Changing an antibody Fv against a TY-Chap domain-containing protein

The target is a TY-Chap domain-containing protein from an unclassified Nocardioides: MGNGWQAFGHRLLRELSELPVGASLLVSEPDPEPSPAPARKWWQFTANRPRAVPGCYLQFQRWEEVVRAECVSGAYRVVSESAHAELMALGWSDPATQPARWGTDNYVYDADPDELEPLADLCVQSLELIGAKADAAWTWRVTGSA

The starting Fv, numbered sequentially along each chain, is: VH: QVQLQQSGPGLVKPSGTLSLTCAVSGASIIGSHQWSWVRQSPGRGLEWIGGITSDRITYYSPSLKSRVTMSVDQPKNQFSLHLTSVTAADTAVYYCARLNAFYFYWGQGTLVTVSS VL: DIQLTQSPSSLSVSVGDRVTITCRASQAISKLVAWYQQKPGKAPKLLLYAVDKLRSGVPSRFSGSGSGTDFTLTISSLQPEDFATYYCQHNNLLIFFGGGTKVEIK

Computed backbone of the complex, before any changes:
């Protein structure tokens, strides 16, 4: 049990390690409706309106000195109080109190580009906490810098 | 690579205030990490003092909470510790550190002696 | 309030010995458990995080295990550079350290 998460984590680490400065990565579980990235309109090319509970997702922005990770929050799907508390202990910023200038209602975690392995581990644990399935048909999309 | 550079006086008088600053380079202090202070008495164990996030949420050790404050100076990319009413029991090596989800990345440490 | 009790507080061993250090929590805790090695005059150095994940560059003779209240660091065959003090840590918004285990040459 959990073997799919090992493969997922390995792939996530590879994708993050290869992510160019200025690019973004979106990693999504399937859902019946496209899930808009909160405040990330530059990659949203269809005008889908959020109406259903989206599948779980992570998104990443690579900058020169930081990788910003986002994990889908209670703004878009049910996150239990116990899951929220564990995400806070992992070090995610609380969506309710984080700076509005970050432009997102998701959990945010900024990682050093030299520490991508613990970032991948954090993200896997976080997906498990919010009920994601390792064997889902995950999509992996890199955008930006183009 | 993230670098943590500590500064502050190595000698503090009893009843005074211990003040230390940690300058961060190679990463922005605005991130979601916790910026922390840990101390260690000579020949003794590690004691977490507290931490502060970039959005200024503080977490303090319950045993030190009444005497400790922490702050972030975003323009200087620094964070600071203030410990009031010090006694000889506060003599220790003080480490600044960055906490990711799982573990600390440590500064080099500064011995602070509380002595008259 | 969570307390971490390390045992033993010290031990005297020879190169090649298998070393086992335990960290016991006063109540069940999550797997946000890390282990550090510290040599005199140096900052602690991370060995393991998340109970059993080895930091890049740390020799594979170091391993970790545990859940609930009991966590263990194992050195499978002690080397001369492994004489040091070892600390466990738990993160639950507040940070808790074990009291340390000094590993000395016999």
């Amino acid at each position: 049990m959990g073997n799919g998460w090992q493969a997922f984590g390995h792939r996530l680490l590879r994708e993050l390690s290869e992510l160019p400065v200025g690019a973004s990565l979106l990693v999504s579980e399937p859902d019946p409706e496209p899930s808009p990235a909160p405040a990330r309109k530059w990659w949203q090319f269809t005008a889908n309106r959020p109406r259903a509970v989206p599948g779980c997702y992570l998104q990443f922005q690579r900058w020169e000195e930081v990788v910003r990770a986002e994990c889908v929050s209670g703004a878009y799907r049910v996150v239990s109080e116990s899951a929220h508390a564990e995400l806070m202990a992992l070090g995610w910023s609380d969506p309710a109190t984080q700076p509005a200038r970050w432009g997102t209602d998701n959990y945010v975690y900024d990682a050093d580009p030299d520490e991508l392995e613990p970032l991948a581990d954090l993200c896997v644990q976080s997906l498990e906490l919010i009920g994601a399935k390792a064997d889902a048909a995950w999509t992996w999309r890199v955008t930006g810098s183009a | 690579q993230v670098q943590l550079q500590q500064s502050g006086p190595g000698l503090v008088k009893p009843s005074g205030t211990l003040s230390l600053t940690c300058a961060v380079s190679g990463a922005s202090i605005i991130g979601s990490h916790q910026w922390s202070w840990v101390r260690q008495s000579p020949g003794r164990g590690l004691e977490w003092i507290g931490g502060i996030t970039s959005d200024r949420i503080t977490y303090y050790s319950p045993s030190l909470k009444s005497r400790v404050t922490m702050s972030v100076d975003q323009p200087k990319n620094q964070f600071s510790l203030h410990l009031t009413s010090v006694t000889a029991a506060d003599t220790a090596v003080y480490y600044c550190a960055r906490l990711n989800a799982f573990y600390f990345y440590w500064g080099q440490g500064t011995l602070v002696t509380v002595s008259s | 309030d969570i307390q971490l009790t390390q045992s033993p507080s010290s031990l005297s061993v020879s190169v090649g010995d298998r070393v086992t250090i335990t960290c016991r929590a006063s109540q069940a805790i999550s797997k946000l458990v890390a282990w550090y090695q510290q040599k005199p005059g140096k900052a602690p150095k991370l060995l393991l995080y998340a109970v059993d994940k080895l930091r890049s560059g740390v020799p594979s003779r170091f391993s970790g295990s545990g859940s609930g209240t009991d966590f263990t660091l194992t050195i499978s065959s002690l080397q001369p550079e492994d004489f040091a003090t070892y600390y466990c840590q738990h993160n639950n918004l507040l940070i808790f350290f074990g009291g340390g285990t000094k590993v000395e040459i016999k």

All structures and binding outcomes here are computed, not measured.

Mutant 1. With valine in place of VH Ala101, predicted binding is greatly reduced. The alanine, in CDR-H3, lies against target Leu90, Tyr109 and Leu122, and its backbone hydrogen-bonds to Tyr109. With valine, the Fv cannot be placed on the target with confidence. The space probably fits a methyl group but not a branched side chain. The starting design remains the running best.

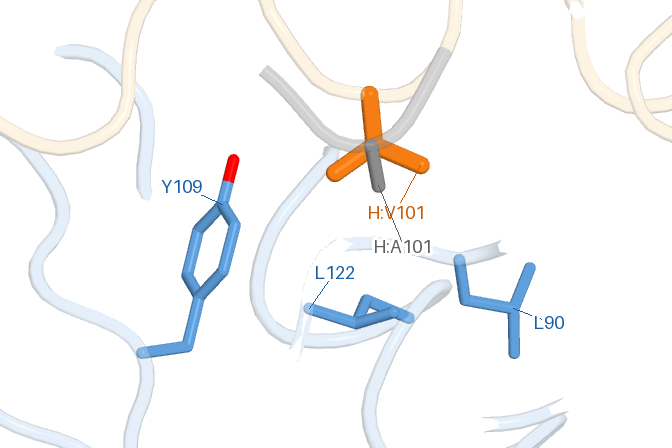
Valine in place of VH Ala101, with the old side chain gray, the new one orange, and target Leu90, Tyr109 and Leu122 blue. These views use one predicted model apiece and draw its polar contacts as dashes; the discussion ignores those that don't recur across predictions.

Mutant 2. Leucine in place of VH Gly31, together with asparagine in place of VH Asp55, is predicted to make the Fv a much more potent binder. The glycine in CDR-H1 only grazes target Asp110, whereas leucine rests against target Val66, Ala111 and Asp112. Position 55, in CDR-H2, stays at the margin, brushing target Pro99 before and Ser93 after. VH His33 gives up packing on target Ala111 and gains a hydrogen bond to Glu115. The surface buried by leucine is a plausible cause, but the changes are not tested separately. Both are carried forward.

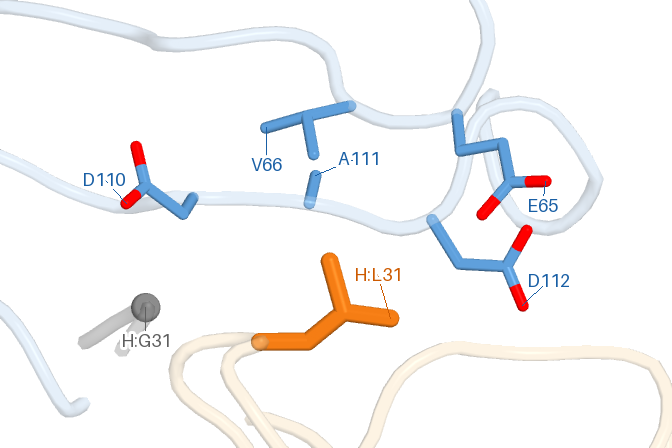
Leucine in place of VH Gly31, near target Val66, Asp110, Ala111 and Asp112.

Mutant 3. Modeling suggests that, with leucine in place of VL Ala50, the Fv gains affinity. This CDR-L2 alanine scarcely reaches target Gln125, while leucine lies against both Asp121 and Gln125 on a target helix. Nearby, VL Lys53 adds a salt bridge to target Glu117. Even polar residues have carbon atoms to pack against, and the longer side chain appears to use them. This mutant becomes the running best.

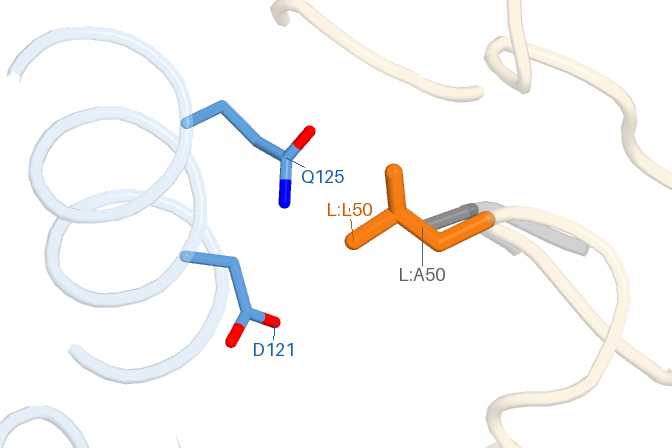
Leucine in place of VL Ala50, beside target Asp121 and Gln125.

Mutant 4. With asparagine in place of VH Leu31 and glutamine in place of VL Leu50, predicted binding is worse than that of the running best. Asparagine only skims target Val66, Ala111, Asp112 and their neighbors. Glutamine hydrogen-bonds to target Gln125 but loses the packing on that residue and Asp121. The new bond seemingly cannot repay the lost nonpolar contact, although the cost of each change is unknown. Both leucines stay.

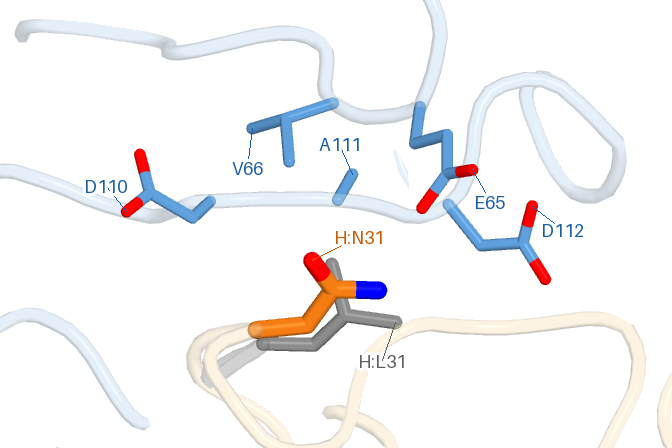
Asparagine in place of VH Leu31, near target Glu65, Val66, Asp110, Ala111 and Asp112.

Mutant 5. Predicted binding is reduced with isoleucine in place of VH Ser32. This CDR-H1 serine sits against target Tyr109 and Asp110, and both its hydroxyl and its backbone hydrogen-bond to the Asp110 backbone. Isoleucine keeps only the bond between backbones. A small polar side chain seems to suit a site where the target's main chain offers a partner, and serine is retained.

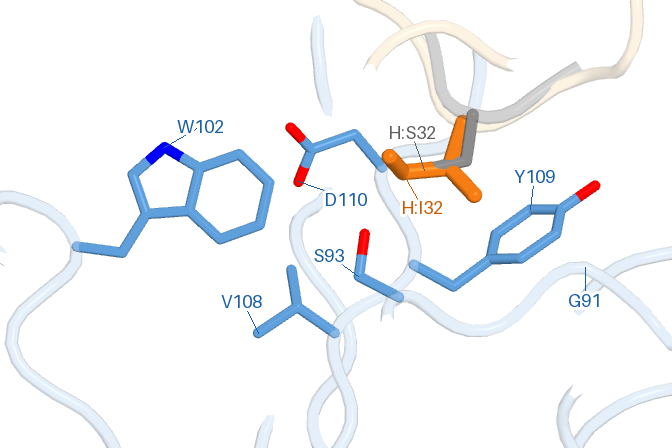
Isoleucine in place of VH Ser32, near target Val108, Tyr109 and Asp110.

Mutant 6. Asparagine in place of VH Ser32, with proline in place of VH Asn100, renders the Fv far less potent in the prediction. The new asparagine leaves target Asp110, touching Ser93 and bonding to the Val108 backbone instead. In CDR-H3, where Asn100 makes only light contact, the proline backbone hydrogen-bonds to target Tyr109. Meanwhile VH Leu31 loses target Val66 and Asp112, and VH Arg98 loses its salt bridge to Asp112. Either change could be unsettling the neighboring loops, and neither is kept.

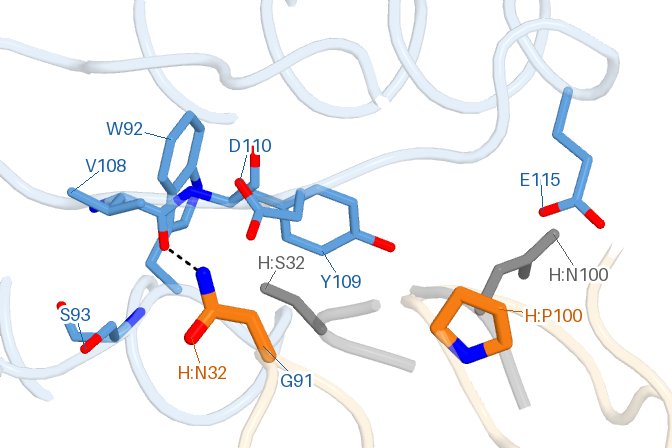
Asparagine in place of VH Ser32 and proline in place of VH Asn100, near target Ser93, Val108, Tyr109, Asp110 and Glu115.

Mutant 7. With tyrosine in place of VH Phe102, the modeled Fv loses affinity. The CDR-H3 phenylalanine nestles among target Leu90, Pro118, Asp121, Leu122 and Gln125. Tyrosine loses Leu90 but keeps the rest, adding hydrogen bonds to Gln125 and to the backbone of Asp121 and Leu122. Burying a hydroxyl means stripping away its water, which may cost more here than the bonds return. Phenylalanine stays.

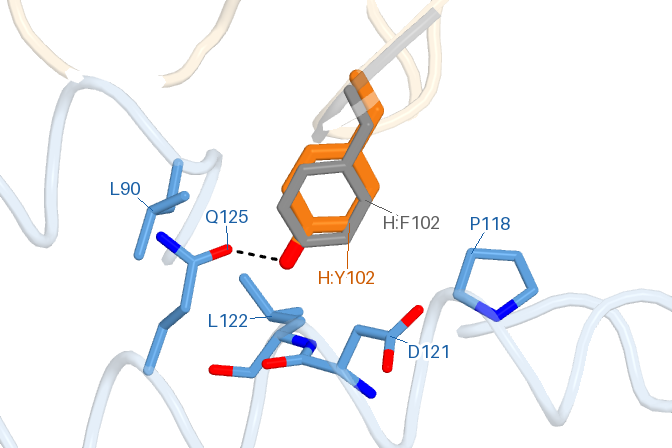
Tyrosine in place of VH Phe102, among target Leu90, Pro118, Asp121, Leu122 and Gln125.

Mutant 8. With phenylalanine in place of VL Leu93, predicted binding is on par with that of the running best. The CDR-L3 leucine touches target Ala89, and the ring extends that contact to Met88. This edge of the interface apparently has room for extra bulk without rewarding it. The change is not adopted.

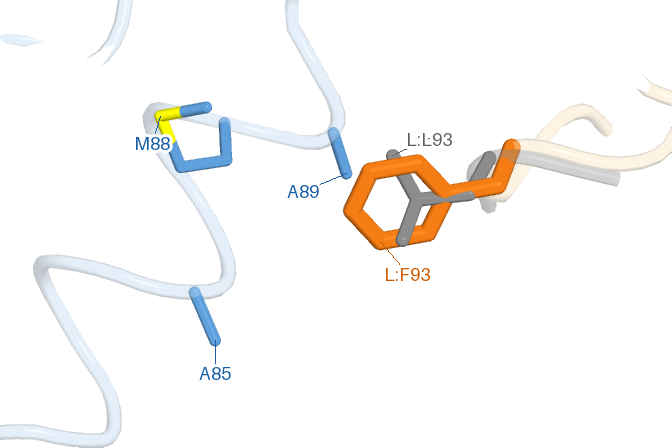
Phenylalanine in place of VL Leu93, beside target Met88 and Ala89.

Mutant 9. Predicted binding improves with tyrosine in place of VH His33. The CDR-H1 histidine hydrogen-bonds to target Glu115. Tyrosine preserves that link, packs against target Asp112 and adds a hydrogen bond to its backbone. A longer aromatic side chain with a polar tip seems well matched to this acidic loop, since it adds contact while still satisfying the old partner. This mutant is the new running best.

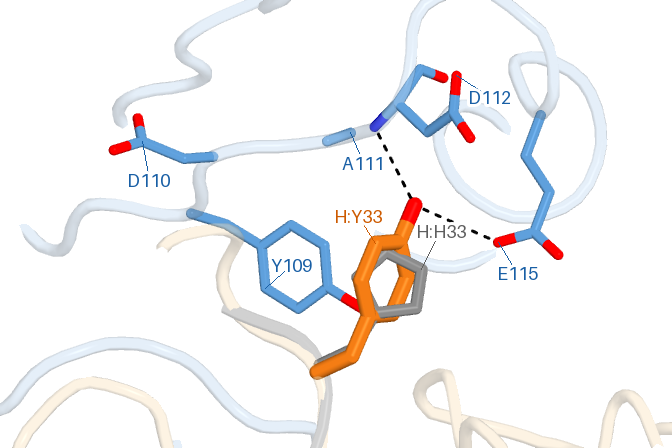
Tyrosine in place of VH His33, near target Ala111, Asp112 and Glu115.

Mutant 10. Histidine in place of VH Asn100 is expected to make the Fv less potent. In the current running best, the asparagine hydrogen-bonds to target Glu115, whereas histidine leans on target Tyr109 and Pro118. VH Tyr33 also loses its bond to Glu115, and VH Phe102 and Tyr103 lose Pro118. New contacts from the Fv to target Ala89, Leu90 and Tyr109 do not make up the difference. The ring probably displaces its neighbors, and asparagine is retained.

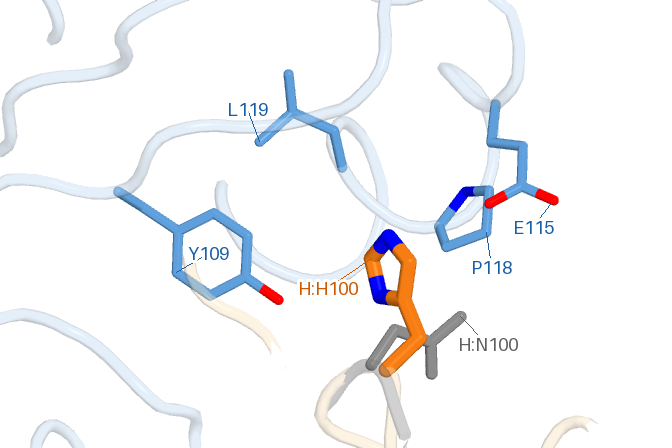
Histidine in place of VH Asn100, near target Tyr109, Glu115 and Pro118.

Mutant 11. Modeling suggests that, with serine in place of VH Leu31 and alanine in place of VL Leu50, the Fv loses much affinity. Serine merely brushes target Asp110, where leucine covers Val66 and Asp110 through Asp112. Alanine gives up target Asp121 and hardly reaches Gln125. VH Tyr33 and Ala101 pick up contacts with target Tyr109, and Tyr33 with Ala111, but these apparently cannot replace the packing lost from the two leucines together. The running best stands.

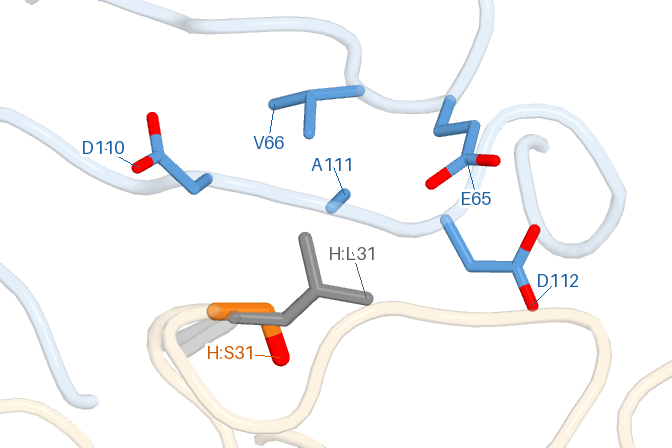
Serine in place of VH Leu31, near target Val66, Asp110, Ala111 and Asp112.

Mutant 12. With isoleucine in place of VL Leu94, predicted binding is about the same as that of the running best. Although the position belongs to CDR-L3, neither side chain makes lasting contact with the target, so exchanging these similar residues presumably leaves the interface undisturbed. Leucine stays.

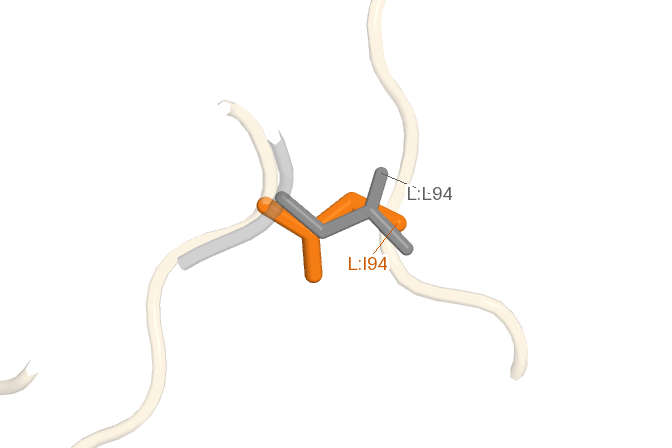
Isoleucine in place of VL Leu94, with no target residue close enough to show.

Mutant 13. Predicted binding is reduced with methionine in place of both VH Leu31 and VL Leu93. VH Met31 still lies against target Val66, Ala111 and Asp112, losing only Asp110, and VL Met93 touches target Ala89 as leucine does. Such similar contacts do little to explain the decline. Methionine is more flexible and may cost more to hold in place, but the loss cannot be assigned to either position. Neither change is kept.

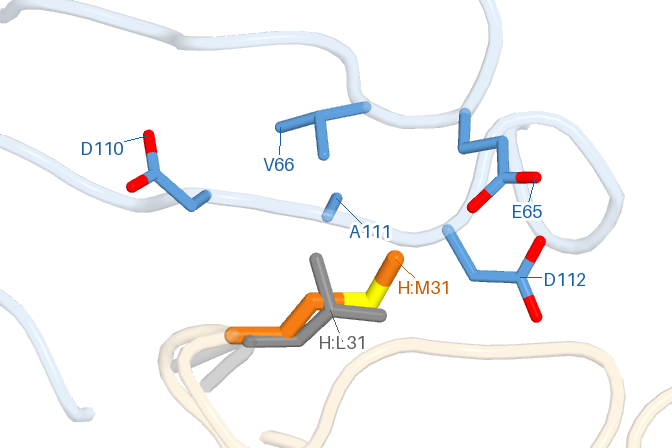
Methionine in place of VH Leu31, near target Val66, Asp110, Ala111 and Asp112.

Mutant 14. Leucine in place of VH Phe102 renders the modeled Fv much less potent. Phenylalanine here spans target Pro118, Asp121, Leu122 and Gln125, while leucine reaches only Pro118. VH Tyr33 also loses its bond to target Glu115 and VL Lys53 its packing on Glu117, although contacts form elsewhere with target Tyr109 and Ala89. Taken with the tyrosine result, this suggests that the site needs a side chain both broad and nonpolar. Phenylalanine is retained.

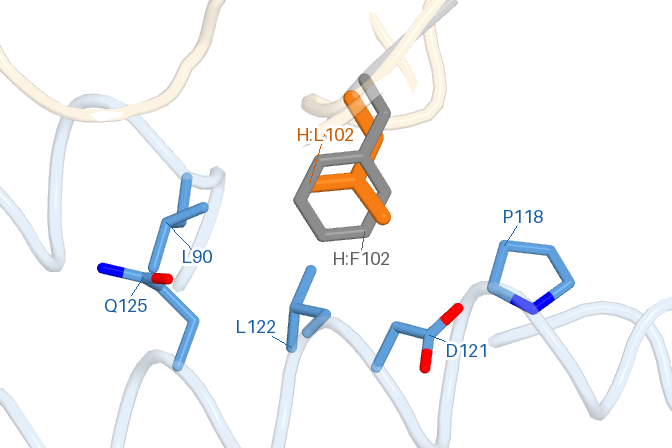
Leucine in place of VH Phe102, among target Leu90, Pro118, Asp121, Leu122 and Gln125.

Mutant 15. With isoleucine in place of VH Arg98, the Fv is predicted to lose a great deal of affinity. The CDR-H3 arginine forms salt bridges with target Asp112 and Glu115, whereas isoleucine, shorter and uncharged, has no stable contact. The Fv shifts on the target, VH Tyr33 loses its hold on the same acidic residues, and VL Lys53 no longer packs on target Glu117. Arginine appears to anchor the arrangement, and it stays.

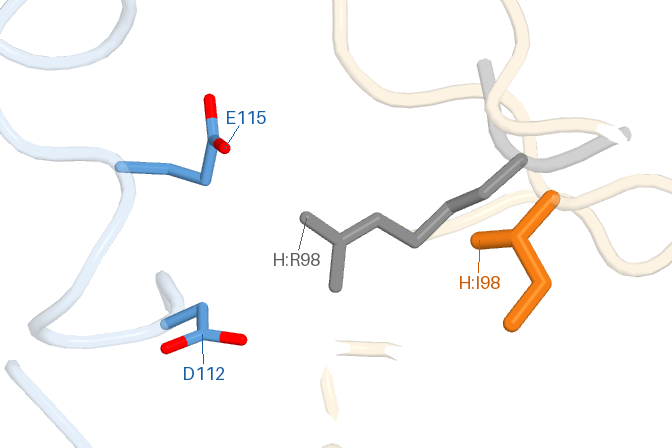
Isoleucine in place of VH Arg98, near target Asp112 and Glu115.

Mutant 16. With threonine in place of VL Leu32, predicted binding roughly matches that of the running best. The CDR-L1 leucine rests on target Leu90, which threonine only grazes. That contact evidently contributes little, even though it joins nonpolar side chains. The change is not adopted.

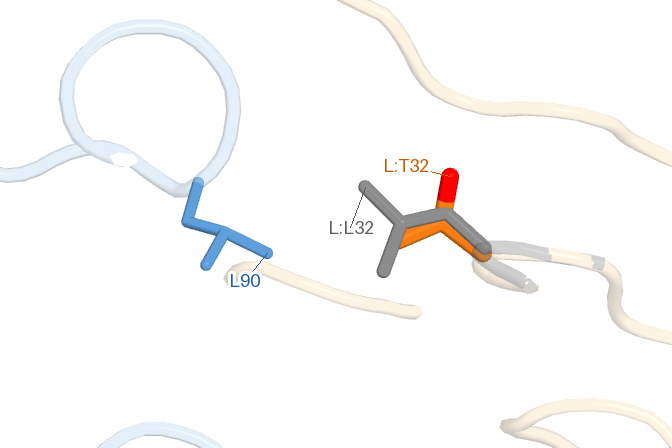
Threonine in place of VL Leu32, beside target Leu90.

The best design overall is mutant 9, which has a confidently modeled interface and is predicted to bind far better than the starting Fv. It carries leucine in place of VH Gly31, tyrosine in place of VH His33, asparagine in place of VH Asp55 and leucine in place of VL Ala50.

Its sequence is: VH: QVQLQQSGPGLVKPSGTLSLTCAVSGASIILSYQWSWVRQSPGRGLEWIGGITSNRITYYSPSLKSRVTMSVDQPKNQFSLHLTSVTAADTAVYYCARLNAFYFYWGQGTLVTVSS VL: DIQLTQSPSSLSVSVGDRVTITCRASQAISKLVAWYQQKPGKAPKLLLYLVDKLRSGVPSRFSGSGSGTDFTLTISSLQPEDFATYYCQHNNLLIFFGGGTKVEIK

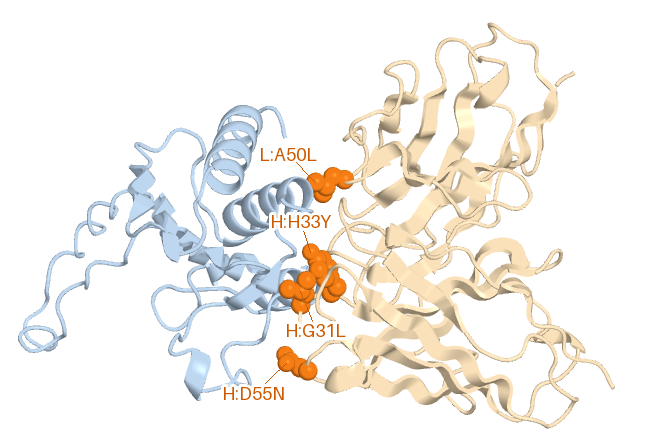
The whole complex, with the target pale blue, the Fv pale orange and the side chains that differ from the start as orange spheres.

The predictions favor a binder that holds both the target's acidic stretch from Asp110 to Glu115 and the helix that follows. On the acidic stretch, they favor the positive charge of VH Arg98, hydrogen bonds from VH Tyr33 and Asn100, and a small hydroxyl-bearing residue at VH 32 facing the Asp110 backbone. Leucine at VH 31 covers target Val66 and Ala111, though it is only ever tested alongside another change. On the helix, they favor the nonpolar ring of VH Phe102 and leucine at VL 50, with VL Tyr49 and Lys53 supplying polar contacts to target Asp121. VH 101, against target Leu90, seems to need to stay small, while VL 32, 93 and 94 each tolerate a change.

What to avoid, on these predictions, is removing the charge at VH 98, adding bulk at VH 32, 100 or 101, shrinking or hydroxylating VH Phe102, and trading the leucines at VH 31 and VL 50 for small or polar residues. A new hydrogen bond appears most useful when the contacts already in place survive it.